# Reading an Acid-Lined, Loop-Built Site: A Minibinder Against a MaoC-like Domain Protein

## The chemical problem

The target is a MaoC-like domain-containing protein, and the binder is a minibinder, a small helical protein. The target site is built mostly from loops, with a few strand residues beside them, and it asks for several kinds of chemistry at once. Aromatic rings offer greasy surface. Acidic side chains offer negative charge, with a basic residue close by. Exposed loop backbone offers polar groups that want hydrogen-bond partners. A binder must cover the grease without burying polar groups unsatisfied, and must place its charges with care.

Every structure and every outcome below is a structure prediction model's opinion of the interface; nothing here has been measured in a laboratory.

Target sequence: MTVNVTLDHEPSQVRYLDDIVVGTSWVTRGRTITESDVLTFATWSGDMHPLHTDEEYARTSTFGTRVFHGPGALSVAFGLEMSLGWKIGSAIAFLGIRDWTFLAPVFIGDTLHVREQVVEVTPSRTKPDRGVVATKVEVVNQDDVVTQQGIWTVMLSRRPA

Starting binder sequence: SSPKFAELLNKGKKILIKVGKEKGLTDAQAELRATRIVIQFMSILEHYLVGKTDEEIDKIVQEPEFLAIFYDLLSRAPRAIRNS

Structure prediction before any mutation:
Amino acid sequence: MTVNVTLDHEPSQVRYLDDIVVGTSWVTRGRTITESDVLTFATWSGDMHPLHTDEEYARTSTFGTRVFHGPGALSVAFGLEMSLGWKIGSAIAFLGIRDWTFLAPVFIGDTLHVREQVVEVTPSRTKPDRGVVATKVEVVNQDDVVTQQGIWTVMLSRRPA
Amino acid sequence: SSPKFAELLNKGKKILIKVGKEKGLTDAQAELRATRIVIQFMSILEHYLVGKTDEEIDKIVQEPEFLAIFYDLLSRAPRAIRNS
Repeated sequence: MTVNVTLDHEPSQVRYLDDIVVGTSWVTRGRTITESDVLTFATWSGDMHPLHTDEEYARTSTFGTRVFHGPGALSVAFGLEMSLGWKIGSAIAFLGIRDWTFLAPVFIGDTLHVREQVVEVTPSRTKPDRGVVATKVEVVNQDDVVTQQGIWTVMLSRRPA
Repeated sequence: SSPKFAELLNKGKKILIKVGKEKGLTDAQAELRATRIVIQFMSILEHYLVGKTDEEIDKIVQEPEFLAIFYDLLSRAPRAIRNS
């Protein structure tokens, strides 16, 4: 029997590789995207494209107003997912992102949350104390629109002996 | 352009405006919300419809699976409204 376990937005105990069941899922708290977030990412990254920084320019775009950088919202998603807490102490390394798609714009005033579900657990063939956890990650706005999605992979330790 | 798709988008926007007002938005707020959702939905669809002709799009938007997904997205309550 496969049971999807959705943990409410609760900072949880550390999860080790031994504790991870395919189908386990989490939902983060929400975070509202502000004008300050957009400007901060633009100046920090150097991406000052007028779609993000010039409302008069963006008004004539297909979006009709300024939009948050796709990578900016991805960065916010990392913070939202980390707030779940289950990898603090057990994550050895963030290994990668695959099949990441920017599906819809994120507007100033949008509230984002992350849905994450374990899709694969692969024990290391050479190091018995660890393995790779792959999760499907969705970045979702207040209207339940998935704005970005893909697969994150993390090297996770087993529980210490 | 795809006349069947344009018709669906018009219906969808009207539904979204009605839902927004039923949840307590002003006329202006409901219109803005509906416009933004339509833009976001178009962006999602353009990702999957790249390279397709208007005739191909007309076929896709008439498929029962597509229509089910389309109306399901339109009927979802906003998270902010649901929590208020």

Residues are numbered along each chain as shown. The starting binder uses two helices. In helix 2, Arg33 forms a salt bridge with the target's Asp143, and Ile37 packs against the same residue. Arg36 lies on Phe107 and its side chain hydrogen-bonds to the backbone of Ile108. Ile39 covers Phe63. Gln40 touches Ala104, Pro105 and Phe107 while hydrogen-bonding to Asn141 and the backbone of Pro105. Ser43, Ile44 and His47 continue along the loop around Leu103. In helix 4, Arg76 pairs with Asp144, and Arg79 meets Gln142. This design is the first baseline.

## Trial 1: R76Y

With the R76Y replacement, computed binding goes down by a large margin, and the baseline stays as it is. Arg76 sits in helix 4, where it packs against the target's Asp144 and forms a salt bridge with it. The model cannot place the Tyr76 variant with confidence, so its new contacts are unknown. One likely factor is charge: tyrosine is aromatic and normally neutral, so it cannot replace arginine's ionic partnership with an acid.

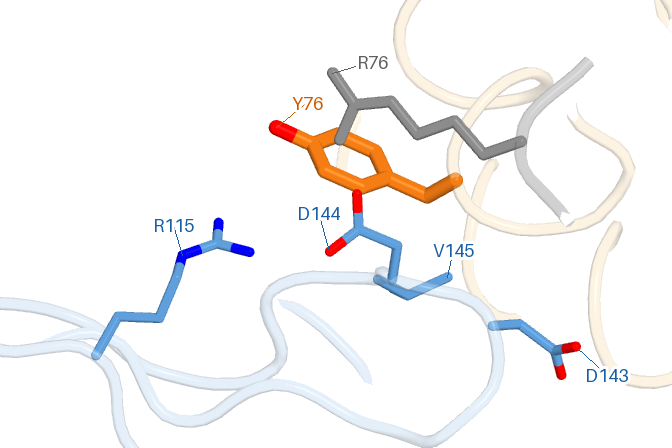
Close-up of R76Y, the variant laid onto the earlier design's pose, with target residues Arg115, Asp143, Asp144 and Val145. Only one of the repeated predictions is pictured each time, with dashes for its possible hydrogen bonds; the description keeps to bonds found in a majority of the models.

## Trial 2: Q40I

Q40I brings a large predicted loss, so the starting design remains the baseline. Gln40, in helix 2, does two jobs: it packs on the target's Ala104, Pro105 and Phe107, and it hydrogen-bonds to Asn141 and to the backbone of Pro105. The variant has no trustworthy pose. Isoleucine could supply greasy contact, but its side chain cannot hydrogen-bond, which probably leaves polar groups on the target unsatisfied.

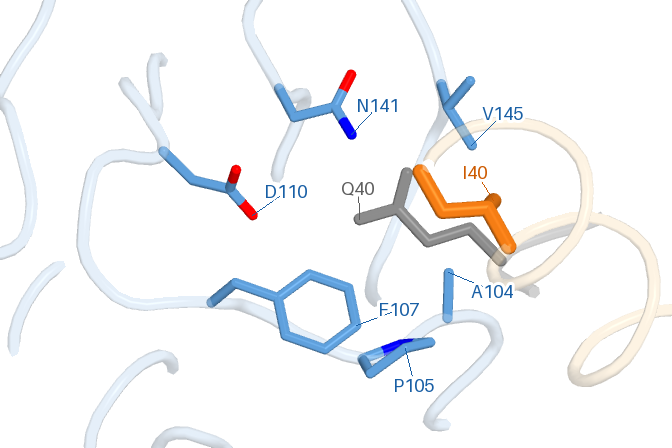
Close-up of Q40I, with target residues Ala104, Pro105, Phe107, Asp110, Asn141 and Val145.

## Trial 3: R76L

R76L leaves predicted binding essentially unchanged, and the replacement is not carried forward. Arg76 gives up its packing and salt bridge with the target's Asp144, and Leu76 settles into no lasting contact of its own. In this baseline, then, the salt bridge appears to contribute little overall, perhaps because a charge pair near the surface is partly offset by the cost of stripping water from both partners.

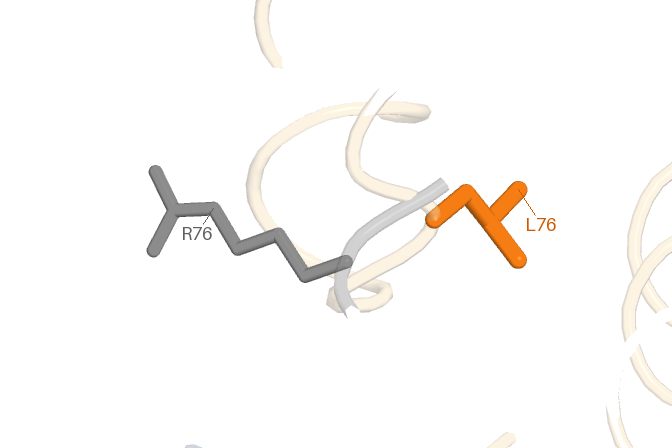
Close-up of R76L, the old binder laid onto the new pose; no target residue is close enough to be drawn.

## Trial 4: S43W

S43W strongly underperforms the baseline in silico and is dropped. Ser43 is a small residue in helix 2 whose side chain hydrogen-bonds to the backbone of the target's Leu103. With tryptophan there, the model offers no pose it trusts. Size is the likely trouble: a large, flat ring system replaces one of the smallest side chains at a point where helix and loop already meet.

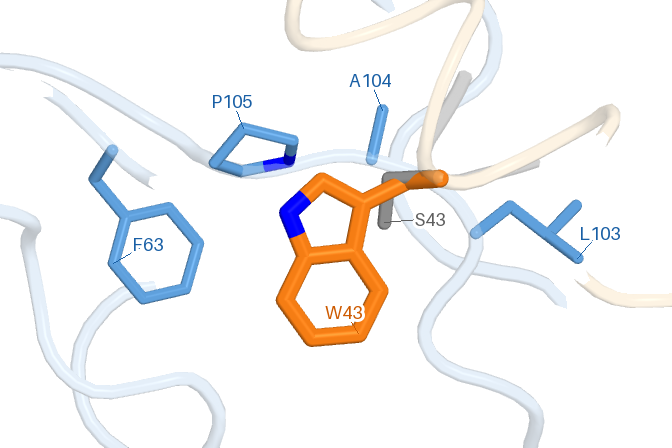
Close-up of S43W, with target residues Phe63, Leu103, Ala104 and Pro105.

## Trial 5: I39M and R76K

Together, I39M and R76K make predicted binding much weaker, and the baseline does not move. Ile39, in helix 2, packs on the target's Phe63; Arg76, in helix 4, packs on and pairs with Asp144. Neither Met39 nor Lys76 can be placed confidently. Both replacements look conservative, since methionine is still greasy and lysine still positive. The contacts do not explain so large a drop, and the pair cannot be separated to say which replacement matters more.

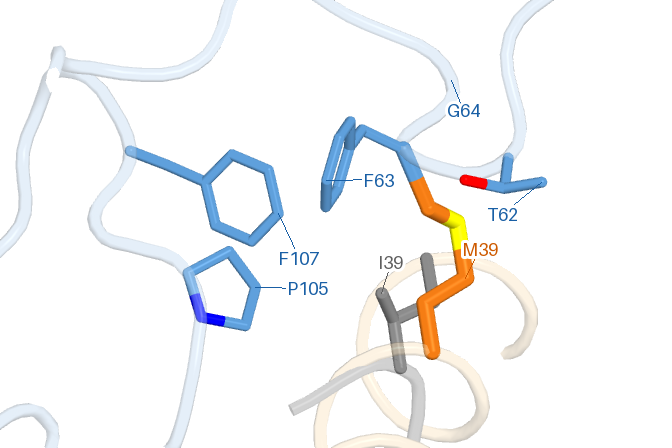
Close-up of I39M, with target residues Thr62, Phe63, Gly64, Pro105 and Phe107.

## Trial 6: Y48K

Y48K gives a predicted gain, and it is carried forward: the baseline now has Lys48. The position is in helix 2, but neither Tyr48 nor Lys48 holds a steady contact with the target. Elsewhere, His47 loses its packing on Thr101 and Arg76 loses its salt bridge with Asp144. Listed contacts therefore shrink while the outcome improves, and they do not explain the gain.

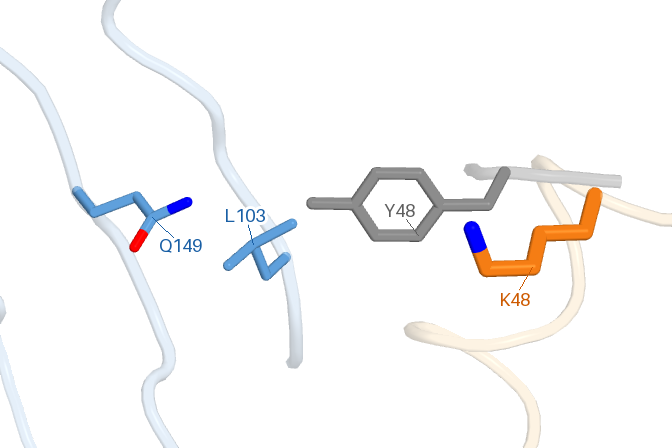
Close-up of Y48K, with target residues Leu103 and Gln149.

## Trial 7: R33H

For R33H, the computed result is a large loss, and the Lys48 baseline stands. Arg33, in helix 2, forms a salt bridge with the target's Asp143. His33 has no confident placement. Histidine is shorter than arginine and mostly uncharged near neutral pH, so it is probably a poorer partner for the acid.

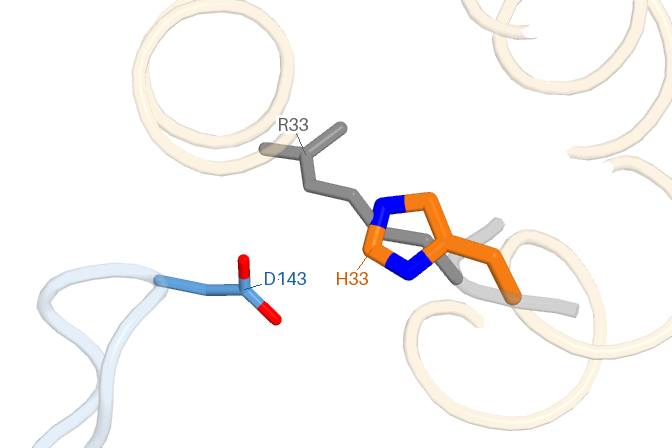
Close-up of R33H, with target residue Asp143.

## Trial 8: R33E

Predicted binding is far weaker with R33E, which is not kept. The same salt bridge to the target's Asp143 is at stake, but here the binder's charge is reversed. The model finds no reliable pose for Glu33. The plausible reason is simple: a negative side chain replaces a positive one opposite an acid, and like charges repel.

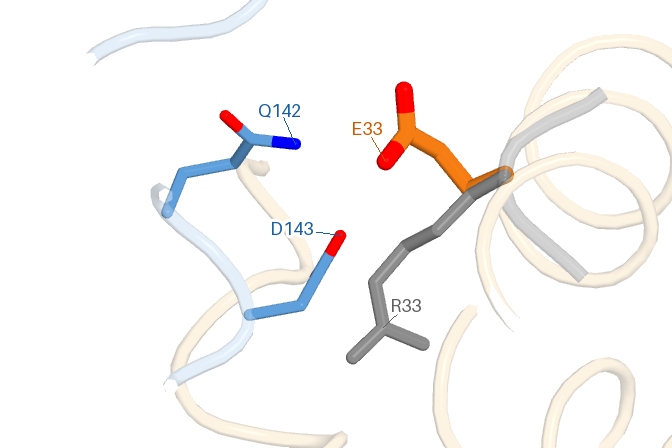
Close-up of R33E, the variant laid onto the earlier design's pose, with target residues Gln142 and Asp143.

## Trial 9: R33L and R36E

The R33L and R36E pair falls well below the baseline in silico and is set aside. Both positions are in helix 2. Arg33 bridges to the target's Asp143, while Arg36 packs on Phe107 and its side chain hydrogen-bonds to the backbone of Ile108. Neither new residue is placed with confidence. The pair removes two positive charges from a region that includes acids, which may hurt, but the trial cannot divide the loss between them.

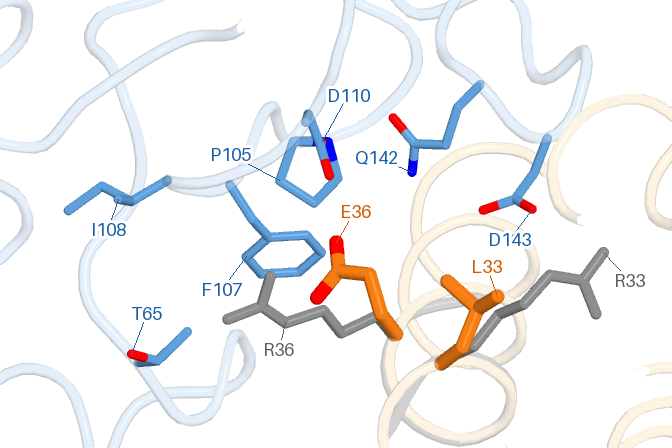
Close-up of R33L and R36E, the variant laid onto the earlier design's pose, with target residues Thr65, Pro105, Phe107, Ile108, Asp110, Gln142 and Asp143.

## Trial 10: R76L

Tested on the Lys48 baseline, R76L produces a large predicted loss and is not adopted. Here Arg76 still packs on the target's Asp144, but it has no salt bridge and its charge lies near that of the target's Arg115. Removing such a like-charge neighbor might sound helpful, yet the model has no confident pose for Leu76. The same replacement made no real difference in the starting design, so its effect depends on the surrounding sequence, in a way the contacts do not explain.

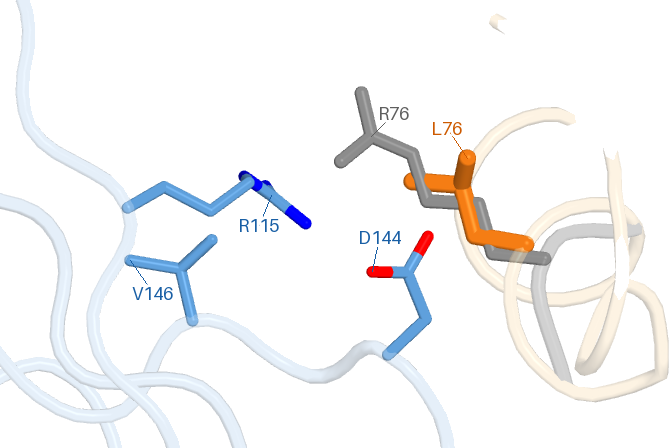
Close-up of R76L, the variant laid onto the earlier design's pose, with target residues Arg115, Asp144 and Val146.

## Trial 11: A77V

A77V outperforms the baseline in silico and joins Lys48 in the new one. Position 77 is in helix 4. Ala77 only grazes the target's Asp143, whereas Val77 packs against it. The likely benefit is size: a somewhat larger side chain fills space that alanine leaves open.

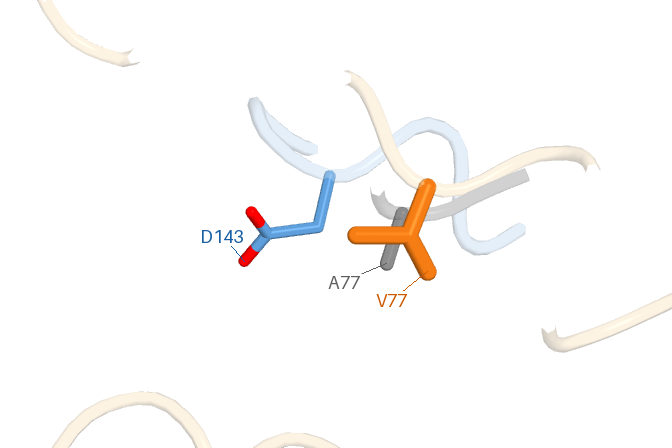
Close-up of A77V, with target residue Asp143.

## Trial 12: R33H

R33H again costs a great deal of predicted binding, now with Lys48 and Val77 in place, and the baseline is unchanged. Arg33's salt bridge with the target's Asp143 is once more what is put at risk, and His33 once more lacks a dependable pose. The added packing at position 77 does not make up for a weaker charge partner, if that inference is right.

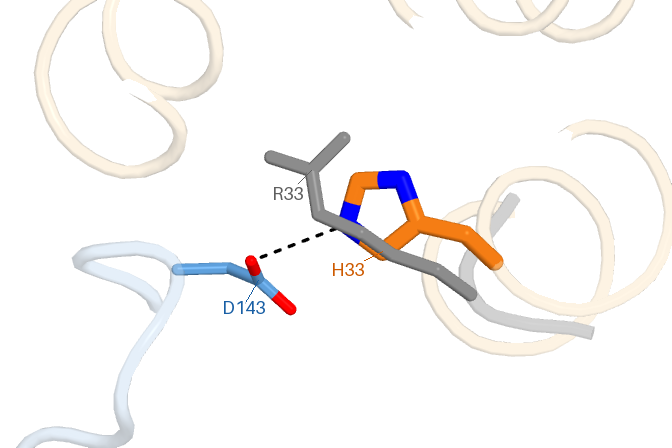
Close-up of R33H, with target residue Asp143.

## Trial 13: Q40I

Q40I also repeats its large computed loss in this newer baseline, and Gln40 stays. Its packing on the target's Ala104, Pro105 and Phe107 and its hydrogen bonds to Asn141 and the Pro105 backbone are the same as at the start. Ile40 again has no confident pose. The earlier inference still fits: grease alone is a poor substitute for a side chain that is also polar.

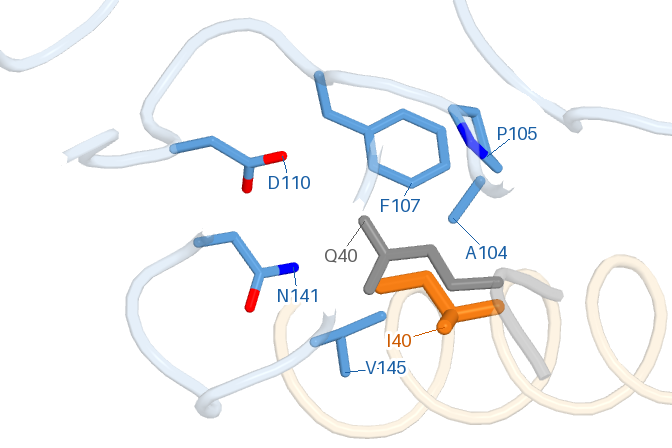
Close-up of Q40I, with target residues Ala104, Pro105, Phe107, Asp110, Asn141 and Val145.

## Trial 14: V77P

V77P sends computed binding down sharply, so Val77 is retained. In helix 4, Val77 packs on the target's Asp143; the model cannot say with confidence where Pro77 goes. Proline's ring restricts the backbone and takes away a hydrogen that helices normally use for bonding, so strain in the helix is a reasonable suspect.

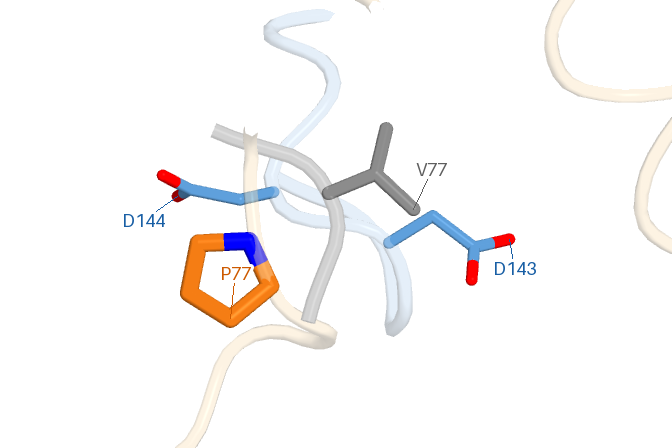
Close-up of V77P, the variant laid onto the earlier design's pose, with target residues Asp143 and Asp144.

## Trial 15: M42K

M42K yields a predicted gain and is carried forward, giving a baseline with Lys42, Lys48 and Val77. Position 42 is in helix 2 and has no steady target contact before or after. Changes appear elsewhere: Gln40 gains a hydrogen bond to the target's Asp110, and Arg76 regains its salt bridge with Asp144. These may contribute, but nothing at position 42 itself explains the improvement.

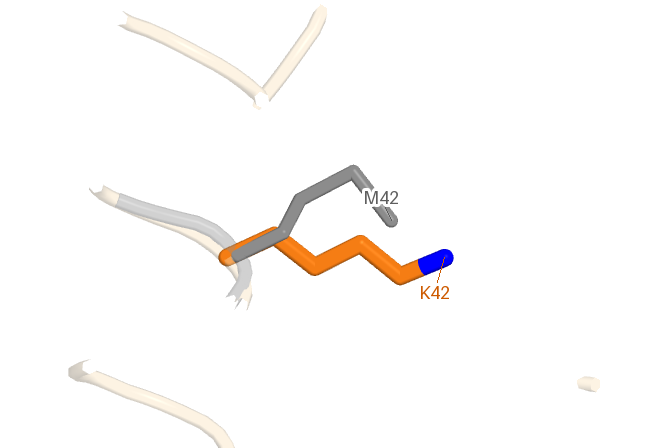
Close-up of M42K; no target residue is close enough to be drawn.

## Trial 16: V77S and P78V

V77S and P78V together deliver a large predicted gain, and both enter the baseline. In helix 4, Val77 packs on the target's Asp143. Ser77 keeps that packing and adds a side-chain hydrogen bond to the Asp143 backbone, so a small polar group probably suits this spot. Position 78 has no steady target contact as proline or as valine. Because the replacements arrive together, neither can claim the gain alone.

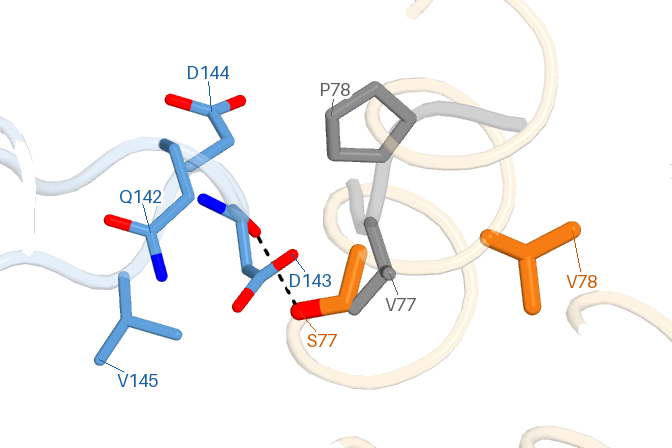
Close-up of V77S and P78V, with target residues Gln142, Asp143, Asp144 and Val145.

## Trial 17: R33A

R33A gives weaker predicted binding, a plain loss, and the baseline keeps Arg33. The salt bridge with the target's Asp143 disappears, and Ala33 makes no steady contact in its place. Alanine is small and uncharged, so the loss probably reflects the missing ionic partner.

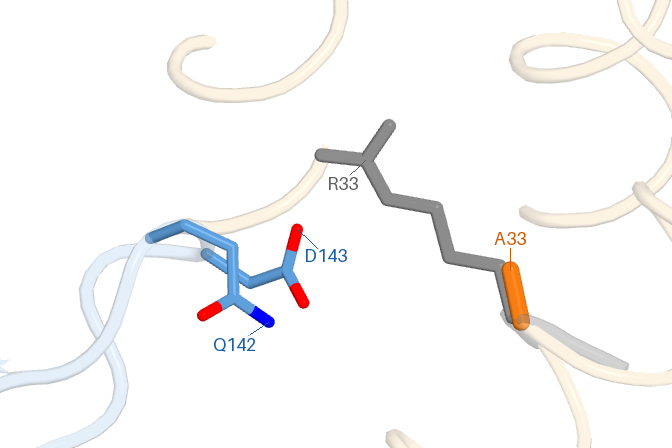
Close-up of R33A, with target residues Gln142 and Asp143.

## Trial 18: R33E

R33E underperforms by a wide margin in silico, as it did in the earlier baseline, and is not kept. Arg33's salt bridge with the target's Asp143 is again replaced by an acid facing an acid, with no confident pose for the variant. Charge repulsion remains the simplest inference.

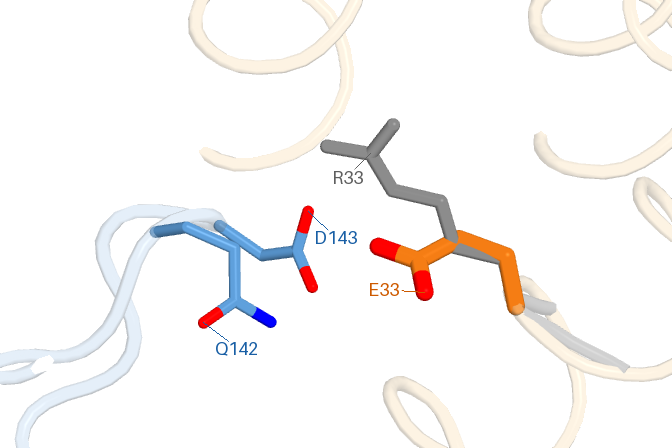
Close-up of R33E, the variant laid onto the earlier design's pose, with target residues Gln142 and Asp143.

## The best design

The best design is the baseline set by V77S and P78V, which also carries Y48K and M42K. Its predicted binding is far stronger than the starting design's, and the model is confident of its interface.

Final binder sequence: SSPKFAELLNKGKKILIKVGKEKGLTDAQAELRATRIVIQFKSILEHKLVGKTDEEIDKIVQEPEFLAIFYDLLSRSVRAIRNS

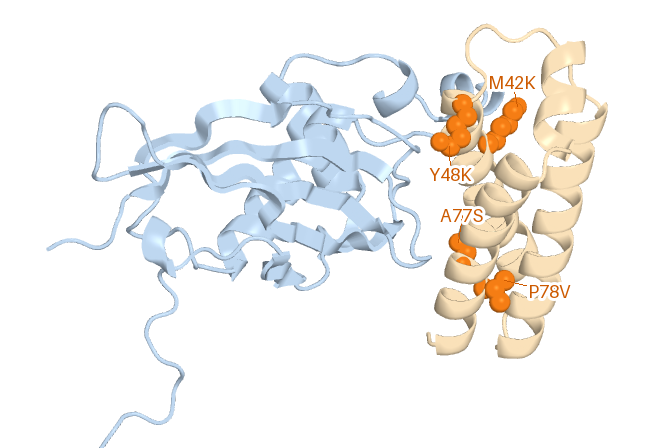
The whole final complex, with the target in pale blue, the binder in pale orange, and side chains that differ from the start as orange spheres.

## What this target wants from a binder

The predictions favor a positive charge facing Asp143. Arginine at binder position 33 is the clearest case: alanine loses, and histidine and glutamate lose more heavily, each in more than one baseline. Leucine there was tried only alongside R36E, so its own cost is unknown.

Beside the Pro105 loop, they favor a side chain that both packs and hydrogen-bonds. Gln40 does this, and isoleucine fails in both baselines tried. At position 43, near the Leu103 backbone, serine is favored over bulky tryptophan. Ile39 and Ile44 cover greasy surface, and Arg36 combines packing on Phe107 with a hydrogen bond, but none of these has been tested by a replacement on its own.

At position 77, the predictions favor a modest side chain that packs on Asp143, and perhaps one that also hydrogen-bonds to its backbone. Valine improves on alanine, while proline is to be avoided. Serine's advantage over valine remains tied to P78V.

Position 76 calls for caution. Tyrosine does badly, leucine ranges from neutral to very poor, and lysine was seen only with I39M. Arginine is the safer choice, although in the final design it sits near Arg115 without a salt bridge to Asp144.

Finally, lysine at positions 42 and 48 is favored without touching the target steadily. Residues outside the contact surface can matter to a prediction, even when the contacts cannot say why.